Designing an antibody Fv against ribosomal protein bS6

The target is small ribosomal subunit protein bS6 from Candidatus Beckwithbacteria.

Target sequence: MSSYELTLVFREDTKDAQSQAKTLVAGIIKTTKVWGVRDLAYPIMGQKRGNYFHLELELEPNQVAPLDKTIRQNDAILRHLLISQA

Starting Fv, numbered sequentially along each chain: VH: QVQLQQSGPRLVRPSQTLSLTCAISGDSISNSSVAWSWIRQSPSRGLEWLGRTLYIVAWINDYAVSVKSRITVNPDTSRNQFTLQLNSVTPEDTALYYCAREGIRGGPYLLYLDYWGQGTLVTVSS VL: QSALTQPASVSGSPGQSITISCTGTSSDDVDYDYVSWYQQHPDKAPKVLLYEVSKRPSGVSSRFSGSKSGNTASLTISGLQAEDQADYHCSSLLSFHETVFGGGTKLTVL

The two are predicted to dock like this:
Amino acid sequence: MSSYELTLVFREDTKDAQSQAKTLVAGIIKTTKVWGVRDLAYPIMGQKRGNYFHLELELEPNQVAPLDKTIRQNDAILRHLLISQA
Amino acid sequence: QVQLQQSGPRLVRPSQTLSLTCAISGDSISNSSVAWSWIRQSPSRGLEWLGRTLYIVAWINDYAVSVKSRITVNPDTSRNQFTLQLNSVTPEDTALYYCAREGIRGGPYLLYLDYWGQGTLVTVSS
Amino acid sequence: QSALTQPASVSGSPGQSITISCTGTSSDDVDYDYVSWYQQHPDKAPKVLLYEVSKRPSGVSSRFSGSKSGNTASLTISGLQAEDQADYHCSSLLSFHETVFGGGTKLTVL
């Protein structure tokens, strides 16, 4: 397993966004940080604000692409960034 | 070496918009380890942080509550600069305006303002 | 009114130690773990001395030290020198993402 950082930006009105963030991950979640609802300089999908979560994860290399795909298919997630910590 | 070069009008009439630009050299405005802030200084208020822009997955703005209804900070990635717009100014907005780079540590943890522009004295008067 | 209060002025003689305080006036909103201190000479931009209460950036003299107790952070300057005559500002976080400054302290070296 390798270490990764995942930043998720949910729509402001997402119910249980923290639980959804944790449910998306097939690997090991080391930490979850709630960065809160933040103003966006430019609207994303009509949203002027986004609800930020930051996760530290451990994933096998073959789990990375499936996670990215699952996130992209979730209509509640405006943006994400998945970066290796290596 | 990081340098911040300020530009913009030094005289603004009441009710108009104060606009300033901060050009960055030696760093990228999209550097995710920093934020880009505007601060002003006056004899009556001292140093007053106004707002910032930063890139974490998307461009975020944070604004001081005291100016939130009137302020916009815009990043410009093509010119490697950021702007301050402060609407509906009054003589109380007369101040020395600084742009600055602000170090950040993992998410909301902001460290300190390590590089400052030289300052622009903006007078708001008829 | 700032959420952080500093004395308006302090003075000291060369070689002495002085302390400048920075006290929160809104007890629950200021993050006292993220206090920074800035030195500002006349007609110059502020320069960071300390961050996270007591950490010094590279190139800052060890004569500058910081501490906190309760809702008060302190900057101590030891071995006071004439060039230390300046304004000193504290800052911190309010609500995790708003930066606030104290009112500033003028240090006179006599």

Every structure and binding effect described here is a computational prediction, not a measurement.

1. Q: What does heavy Val57→Glu do in CDR-H2? A: It is predicted to weaken binding greatly. Valine rests against target Thr7, Val9, Arg79, His80 and Leu81, all in strands, while the glutamate variant has no reliable bound structure. Burying a charge in this partly nonpolar patch is probably costly. The starting design remains the current lead.

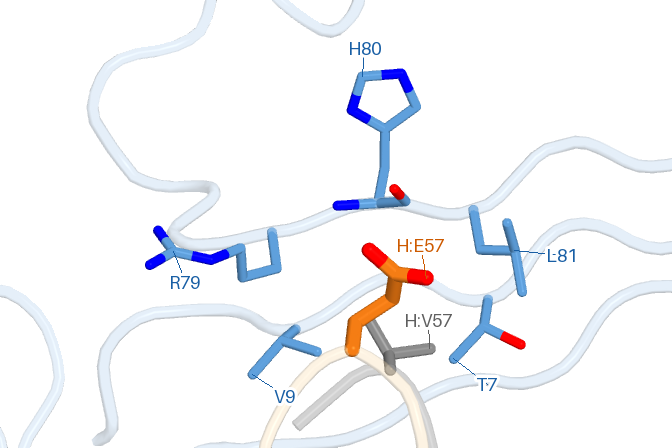
Heavy Val57→Glu, with the old side chain gray, the new one orange, and target Thr7, Val9, Arg79, His80 and Leu81 blue. Only one of the repeated predictions is pictured each time, with dashes for its possible hydrogen bonds; the text follows the consensus of the predictions, so the two can differ.

2. Q: How does heavy Val57→Trp fare? A: Predicted binding is much weaker. The Fv can no longer be placed with confidence, so the new contacts are unknown. Tryptophan is hydrophobic but far larger than valine, which suggests that size matters here too.

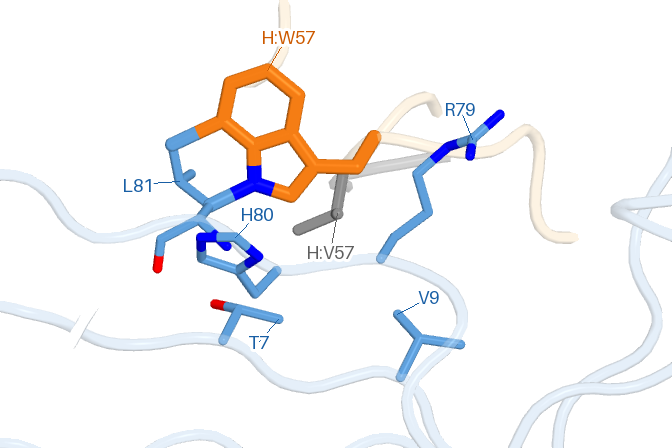
Heavy Val57→Trp beside target Thr7, Val9, Arg79, His80 and Leu81.

3. Q: What about heavy Val57→Tyr/light His97→Asp? A: The pair is predicted to weaken binding sharply. Light His97, in CDR-L3, lies against target Arg38. An aspartate could in principle pair with that arginine, but no dependable complex emerges. The earlier steps make the loss of heavy Val57 a likely cause, leaving the light mutation's own effect unknown.

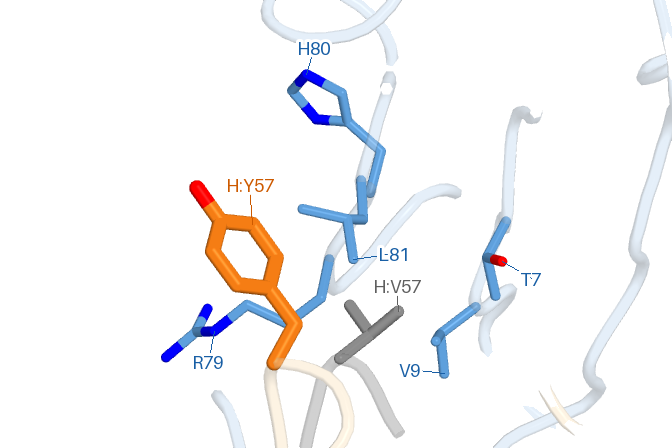
Heavy Val57→Tyr with target Thr7, Val9, Arg79, His80 and Leu81.

4. Q: What happens with heavy Ala58→Phe in CDR-H2? A: Binding is predicted to weaken. Alanine only grazes target Leu40, Ile44 and Tyr52, and with phenylalanine the binding arrangement becomes uncertain. There may be too little room for a ring.

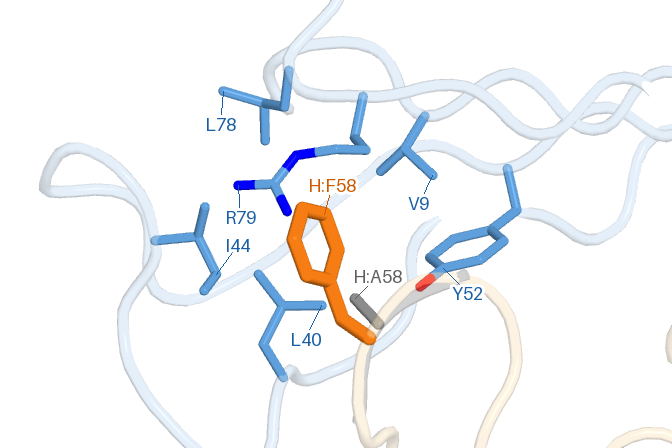
Heavy Ala58→Phe among target Val9, Leu40, Ile44, Tyr52, Leu78 and Arg79.

5. Q: What is the effect of heavy Trp59→Phe in the same loop? A: It is predicted to strengthen binding, and this variant becomes the current lead. Phenylalanine keeps the backbone hydrogen bond with target Ala41 but gives up tryptophan's contact with target Tyr42. Heavy Pro75, in the framework, now also touches target Ala41, so the smaller ring may let the surfaces settle together better.

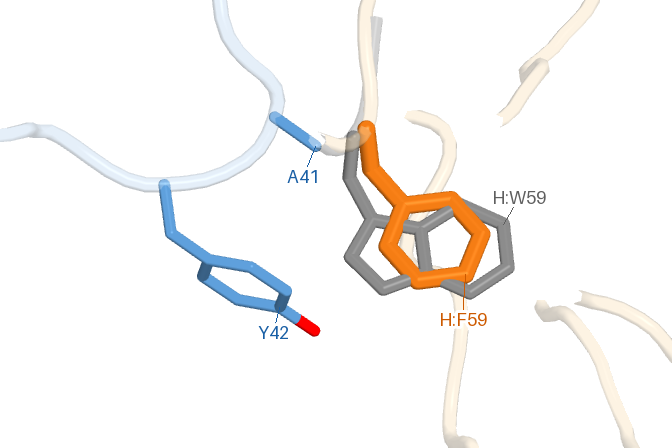
Heavy Trp59→Phe beside target Ala41 and Tyr42.

6. Q: How does heavy Val57→Pro compare with the current lead? A: Modelled binding weakens greatly. Proline retains valine's contacts except the one with target Thr7. Heavy Ile56 also stops packing against target Tyr52, although heavy Tyr109 reaches target Lys33. Proline's constrained backbone may distort the loop.

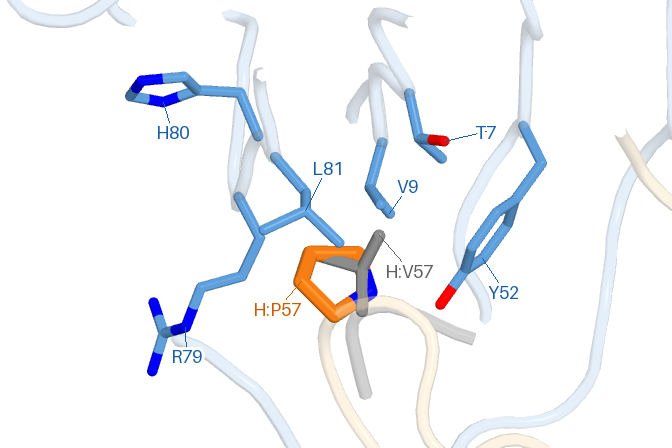
Heavy Val57→Pro with target Thr7, Val9, Tyr52, Arg79, His80 and Leu81.

7. Q: What does heavy Glu102→Thr do in CDR-H3? A: Predicted binding is about the same, and the mutation is not kept. Neither residue makes lasting contact with the target, which may be why removing the charge matters little.

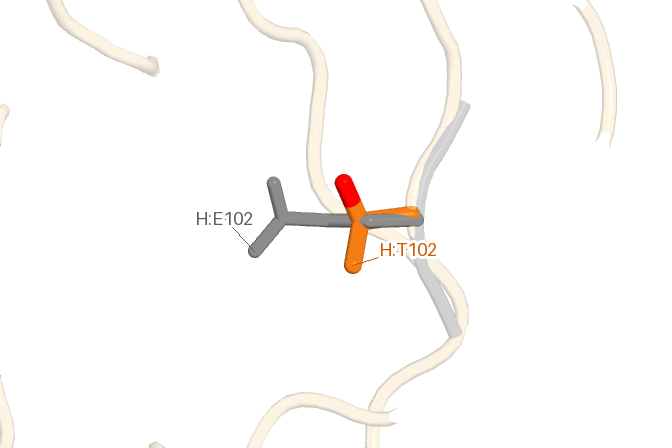
Heavy Glu102→Thr, with no target residue close enough to draw.

8. Q: What comes of heavy Ile60→Phe/Asn61→Ile in CDR-H2? A: Together they are predicted to weaken binding greatly. Phenylalanine keeps isoleucine's contacts with target Arg38 and Tyr52 and adds Leu40. Heavy Ile61, like the asparagine, forms a backbone hydrogen bond with target Asp39 and touches Ala41. However, heavy Val57 loses target Val9 and His80. The pair may nudge the loop out of place, though neither mutation can be blamed alone.

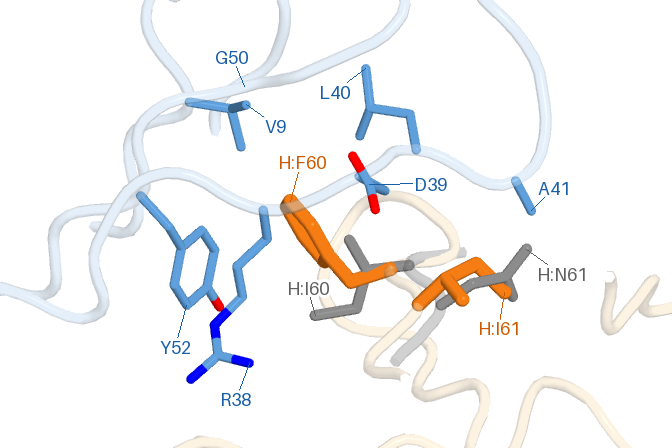
Heavy Ile60→Phe/Asn61→Ile near target Val9, Arg38, Asp39, Leu40, Ala41 and Tyr52.

9. Q: How does light Phe96→Ser in CDR-L3 fare? A: Binding is predicted to strengthen, so the mutation joins heavy Phe59 in the current lead. Neither the old nor the new side chain touches the target consistently, and the contacts do not explain the gain.

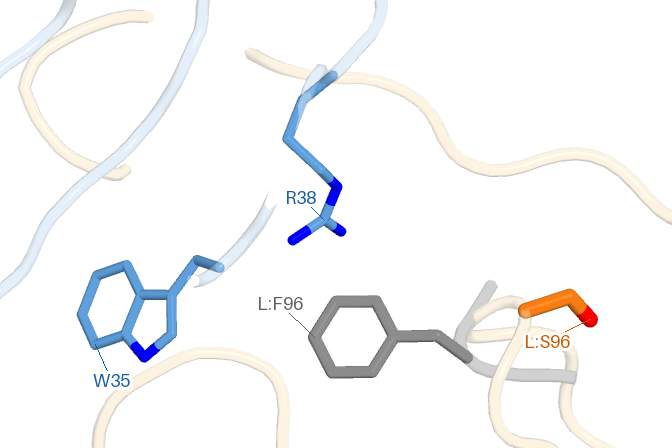
Light Phe96→Ser with target Trp35 and Arg38.

10. Q: What about heavy Ile60→Glu? A: A large weakening of binding is predicted. Isoleucine lies against target Arg38, Asp39 and Tyr52 in the current lead, whereas glutamate yields no trustworthy placement. Despite the nearby arginine, the site seems to need nonpolar packing, and target Asp39 may repel the new charge.

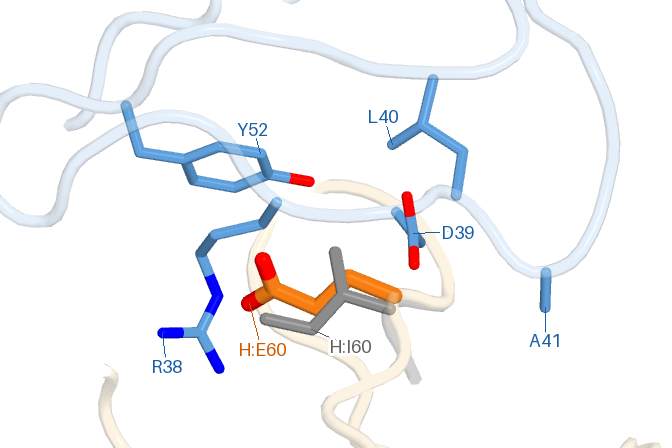
Heavy Ile60→Glu beside target Arg38, Asp39, Leu40, Ala41 and Tyr52.

11. Q: What happens with heavy Ile60→Val? A: Predicted binding is essentially unchanged, and isoleucine stays. Valine still meets target Arg38 and Tyr52 but not Asp39, and heavy Ile56 loses its contact with target Trp35. A shorter branched, nonpolar side chain apparently supplies the packing that matters.

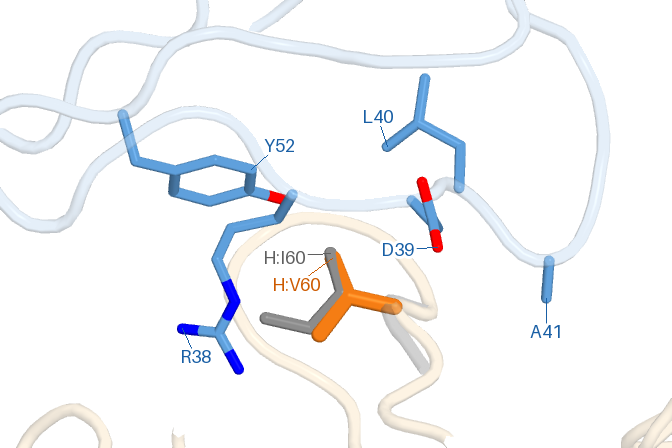
Heavy Ile60→Val beside target Arg38, Asp39, Leu40, Ala41 and Tyr52.

12. Q: What is the effect of heavy Val34→Ala/Ile104→Val, in CDR-H1 and CDR-H3 respectively? A: The pair is predicted to strengthen binding, and both mutations enter the current lead. Neither position holds a contact with the target before or after, but heavy Tyr109 gains a hydrogen bond to target Trp35. Trimming these side chains may let CDR-H3 shift, though their separate contributions are unknown.

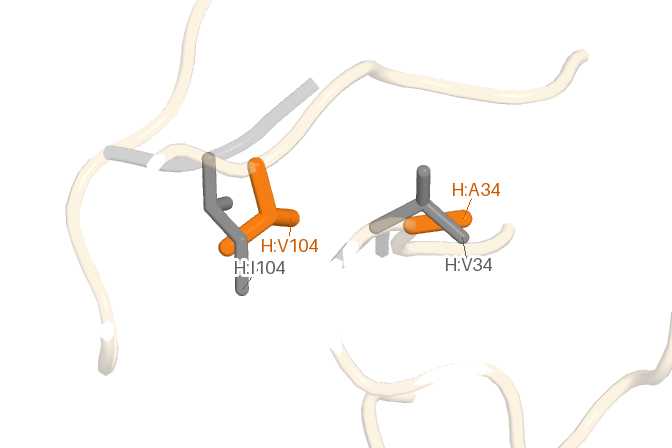
Heavy Val34→Ala/Ile104→Val, with no target residue near enough to show.

13. Q: What does heavy Pro108→Val do in CDR-H3? A: It is predicted to weaken binding. Proline rests on target Trp35, a contact that valine does not maintain, and the hydrogen bond from heavy Tyr109 to that tryptophan also disappears. Proline may hold the loop in a shape that supports both interactions.

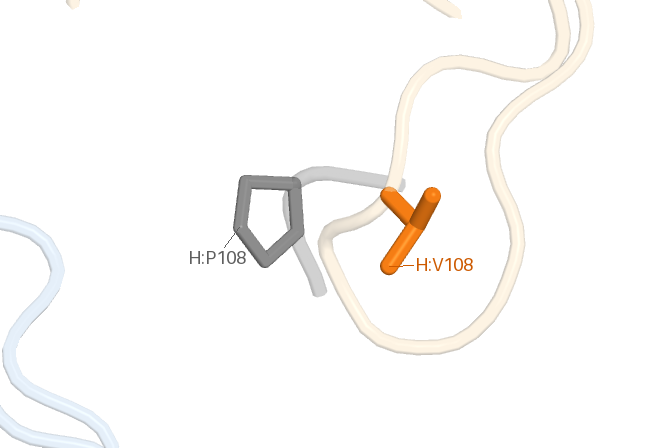
Heavy Pro108→Val, with the old binder laid onto the new pose and no target residue close enough to draw.

14. Q: How does heavy Ile56→Met/Ile60→Phe in CDR-H2 fare? A: Computed binding is far weaker. Methionine keeps the contact with target Trp35 and the backbone hydrogen bond to target Tyr52, but no longer packs against that tyrosine. Phenylalanine again adds target Leu40 to Arg38 and Tyr52, while heavy Tyr109 loses its hydrogen bond. Heavy Phe60 is shared with step 8, which makes its bulk a suspect, but it is never tested alone.

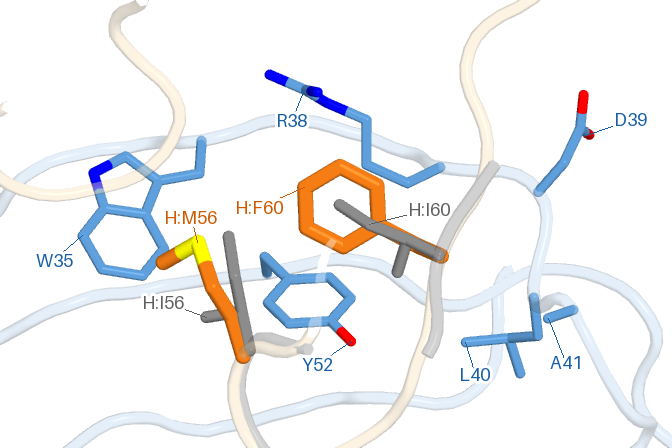
Heavy Ile56→Met/Ile60→Phe with target Trp35, Arg38, Asp39, Leu40, Ala41 and Tyr52.

15. Q: What comes of heavy Asn61→Trp/Tyr109→Asp? A: This step is predicted to weaken binding greatly. Tryptophan preserves the backbone hydrogen bond with target Asp39 and the contact with Ala41. In CDR-H3, aspartate loses tyrosine's hydrogen bond to target Trp35 and finds no lasting replacement. That loss, the new charge or tryptophan's bulk could each contribute.

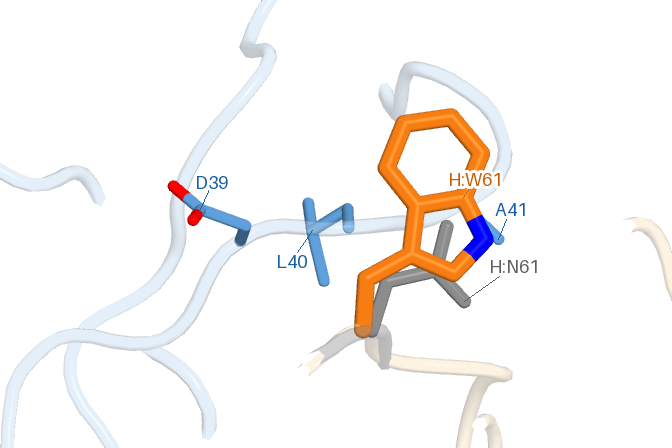
Heavy Asn61→Trp beside target Asp39, Leu40 and Ala41.

16. Q: What about heavy Phe59→Ser? A: Predicted binding weakens sharply. The backbone hydrogen bond with target Ala41 survives, but the bond from heavy Tyr109 to target Trp35 does not. Since the local contact is unchanged, the ring may act by supporting the antibody's own loops, with phenylalanine fitting better than tryptophan and serine too small to serve.

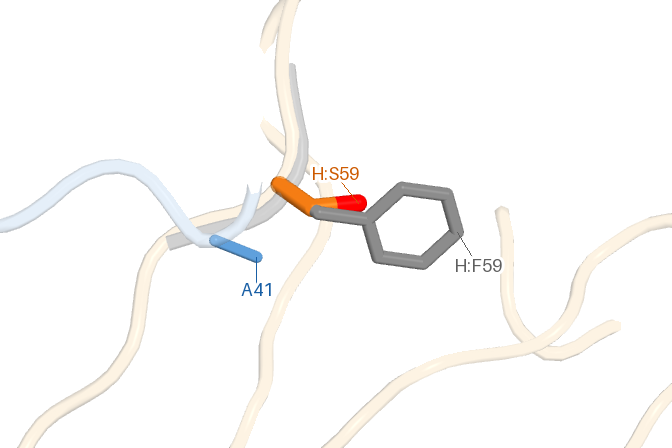
Heavy Phe59→Ser beside target Ala41.

17. Q: What happens with heavy Pro108→Tyr? A: Binding is predicted to weaken. Tyrosine lies against target Trp35 as proline does, yet heavy Tyr109 loses its hydrogen bond, just as in step 13. This suggests that proline contributes loop shape as well as direct contact.

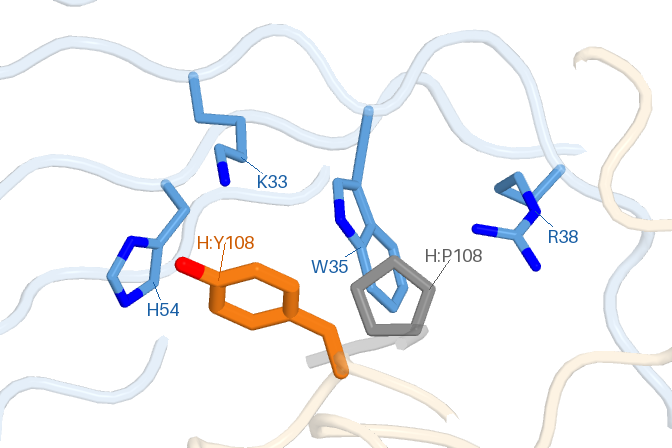
Heavy Pro108→Tyr with target Lys33, Trp35, Arg38 and His54.

The best design overall comes from step 12. It carries heavy Val34→Ala/Trp59→Phe/Ile104→Val and light Phe96→Ser, has a confidently modelled interface, and is predicted to bind far more strongly than the starting Fv.

Final sequence: VH: QVQLQQSGPRLVRPSQTLSLTCAISGDSISNSSAAWSWIRQSPSRGLEWLGRTLYIVAFINDYAVSVKSRITVNPDTSRNQFTLQLNSVTPEDTALYYCAREGVRGGPYLLYLDYWGQGTLVTVSS VL: QSALTQPASVSGSPGQSITISCTGTSSDDVDYDYVSWYQQHPDKAPKVLLYEVSKRPSGVSSRFSGSKSGNTASLTISGLQAEDQADYHCSSLLSSHETVFGGGTKLTVL

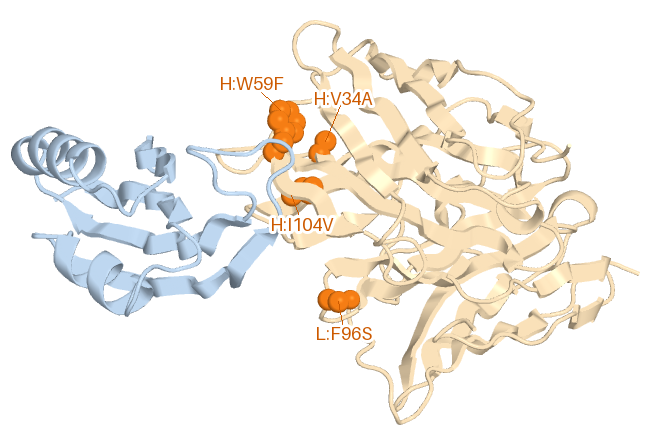
The final complex, with the target pale blue, the binder pale orange and the side chains that differ from the start as orange spheres.

Q: What does this target want from a binder? A: The predictions favor an interface built around CDR-H2. Heavy position 57 suits a small, branched, nonpolar valine against the target's strands. Heavy Ile56 covers target Trp35 and Tyr52, and isoleucine or valine at heavy position 60 meets target Arg38 and Tyr52. The backbones of heavy Phe59 and Asn61 pair with target Ala41 and Asp39 respectively, and phenylalanine is the best side chain tried at position 59.

Around this core, heavy Asp62 and Lys68 form salt bridges with target Arg38 and Asp39, and heavy Pro75 meets target Ala41 and Tyr42, though these framework positions go untested. Light His97 also lies against target Arg38. In CDR-H3, the favored arrangement has heavy Pro108 resting on target Trp35 and heavy Tyr109 hydrogen bonding to it. Smaller side chains outside the direct contacts can help, as with light Ser96 and the heavy Ala34/Val104 pair.

The predictions disfavor glutamate, large aromatics or proline at heavy position 57, phenylalanine at 58, serine at 59, glutamate and possibly phenylalanine at 60, and replacement of heavy Pro108.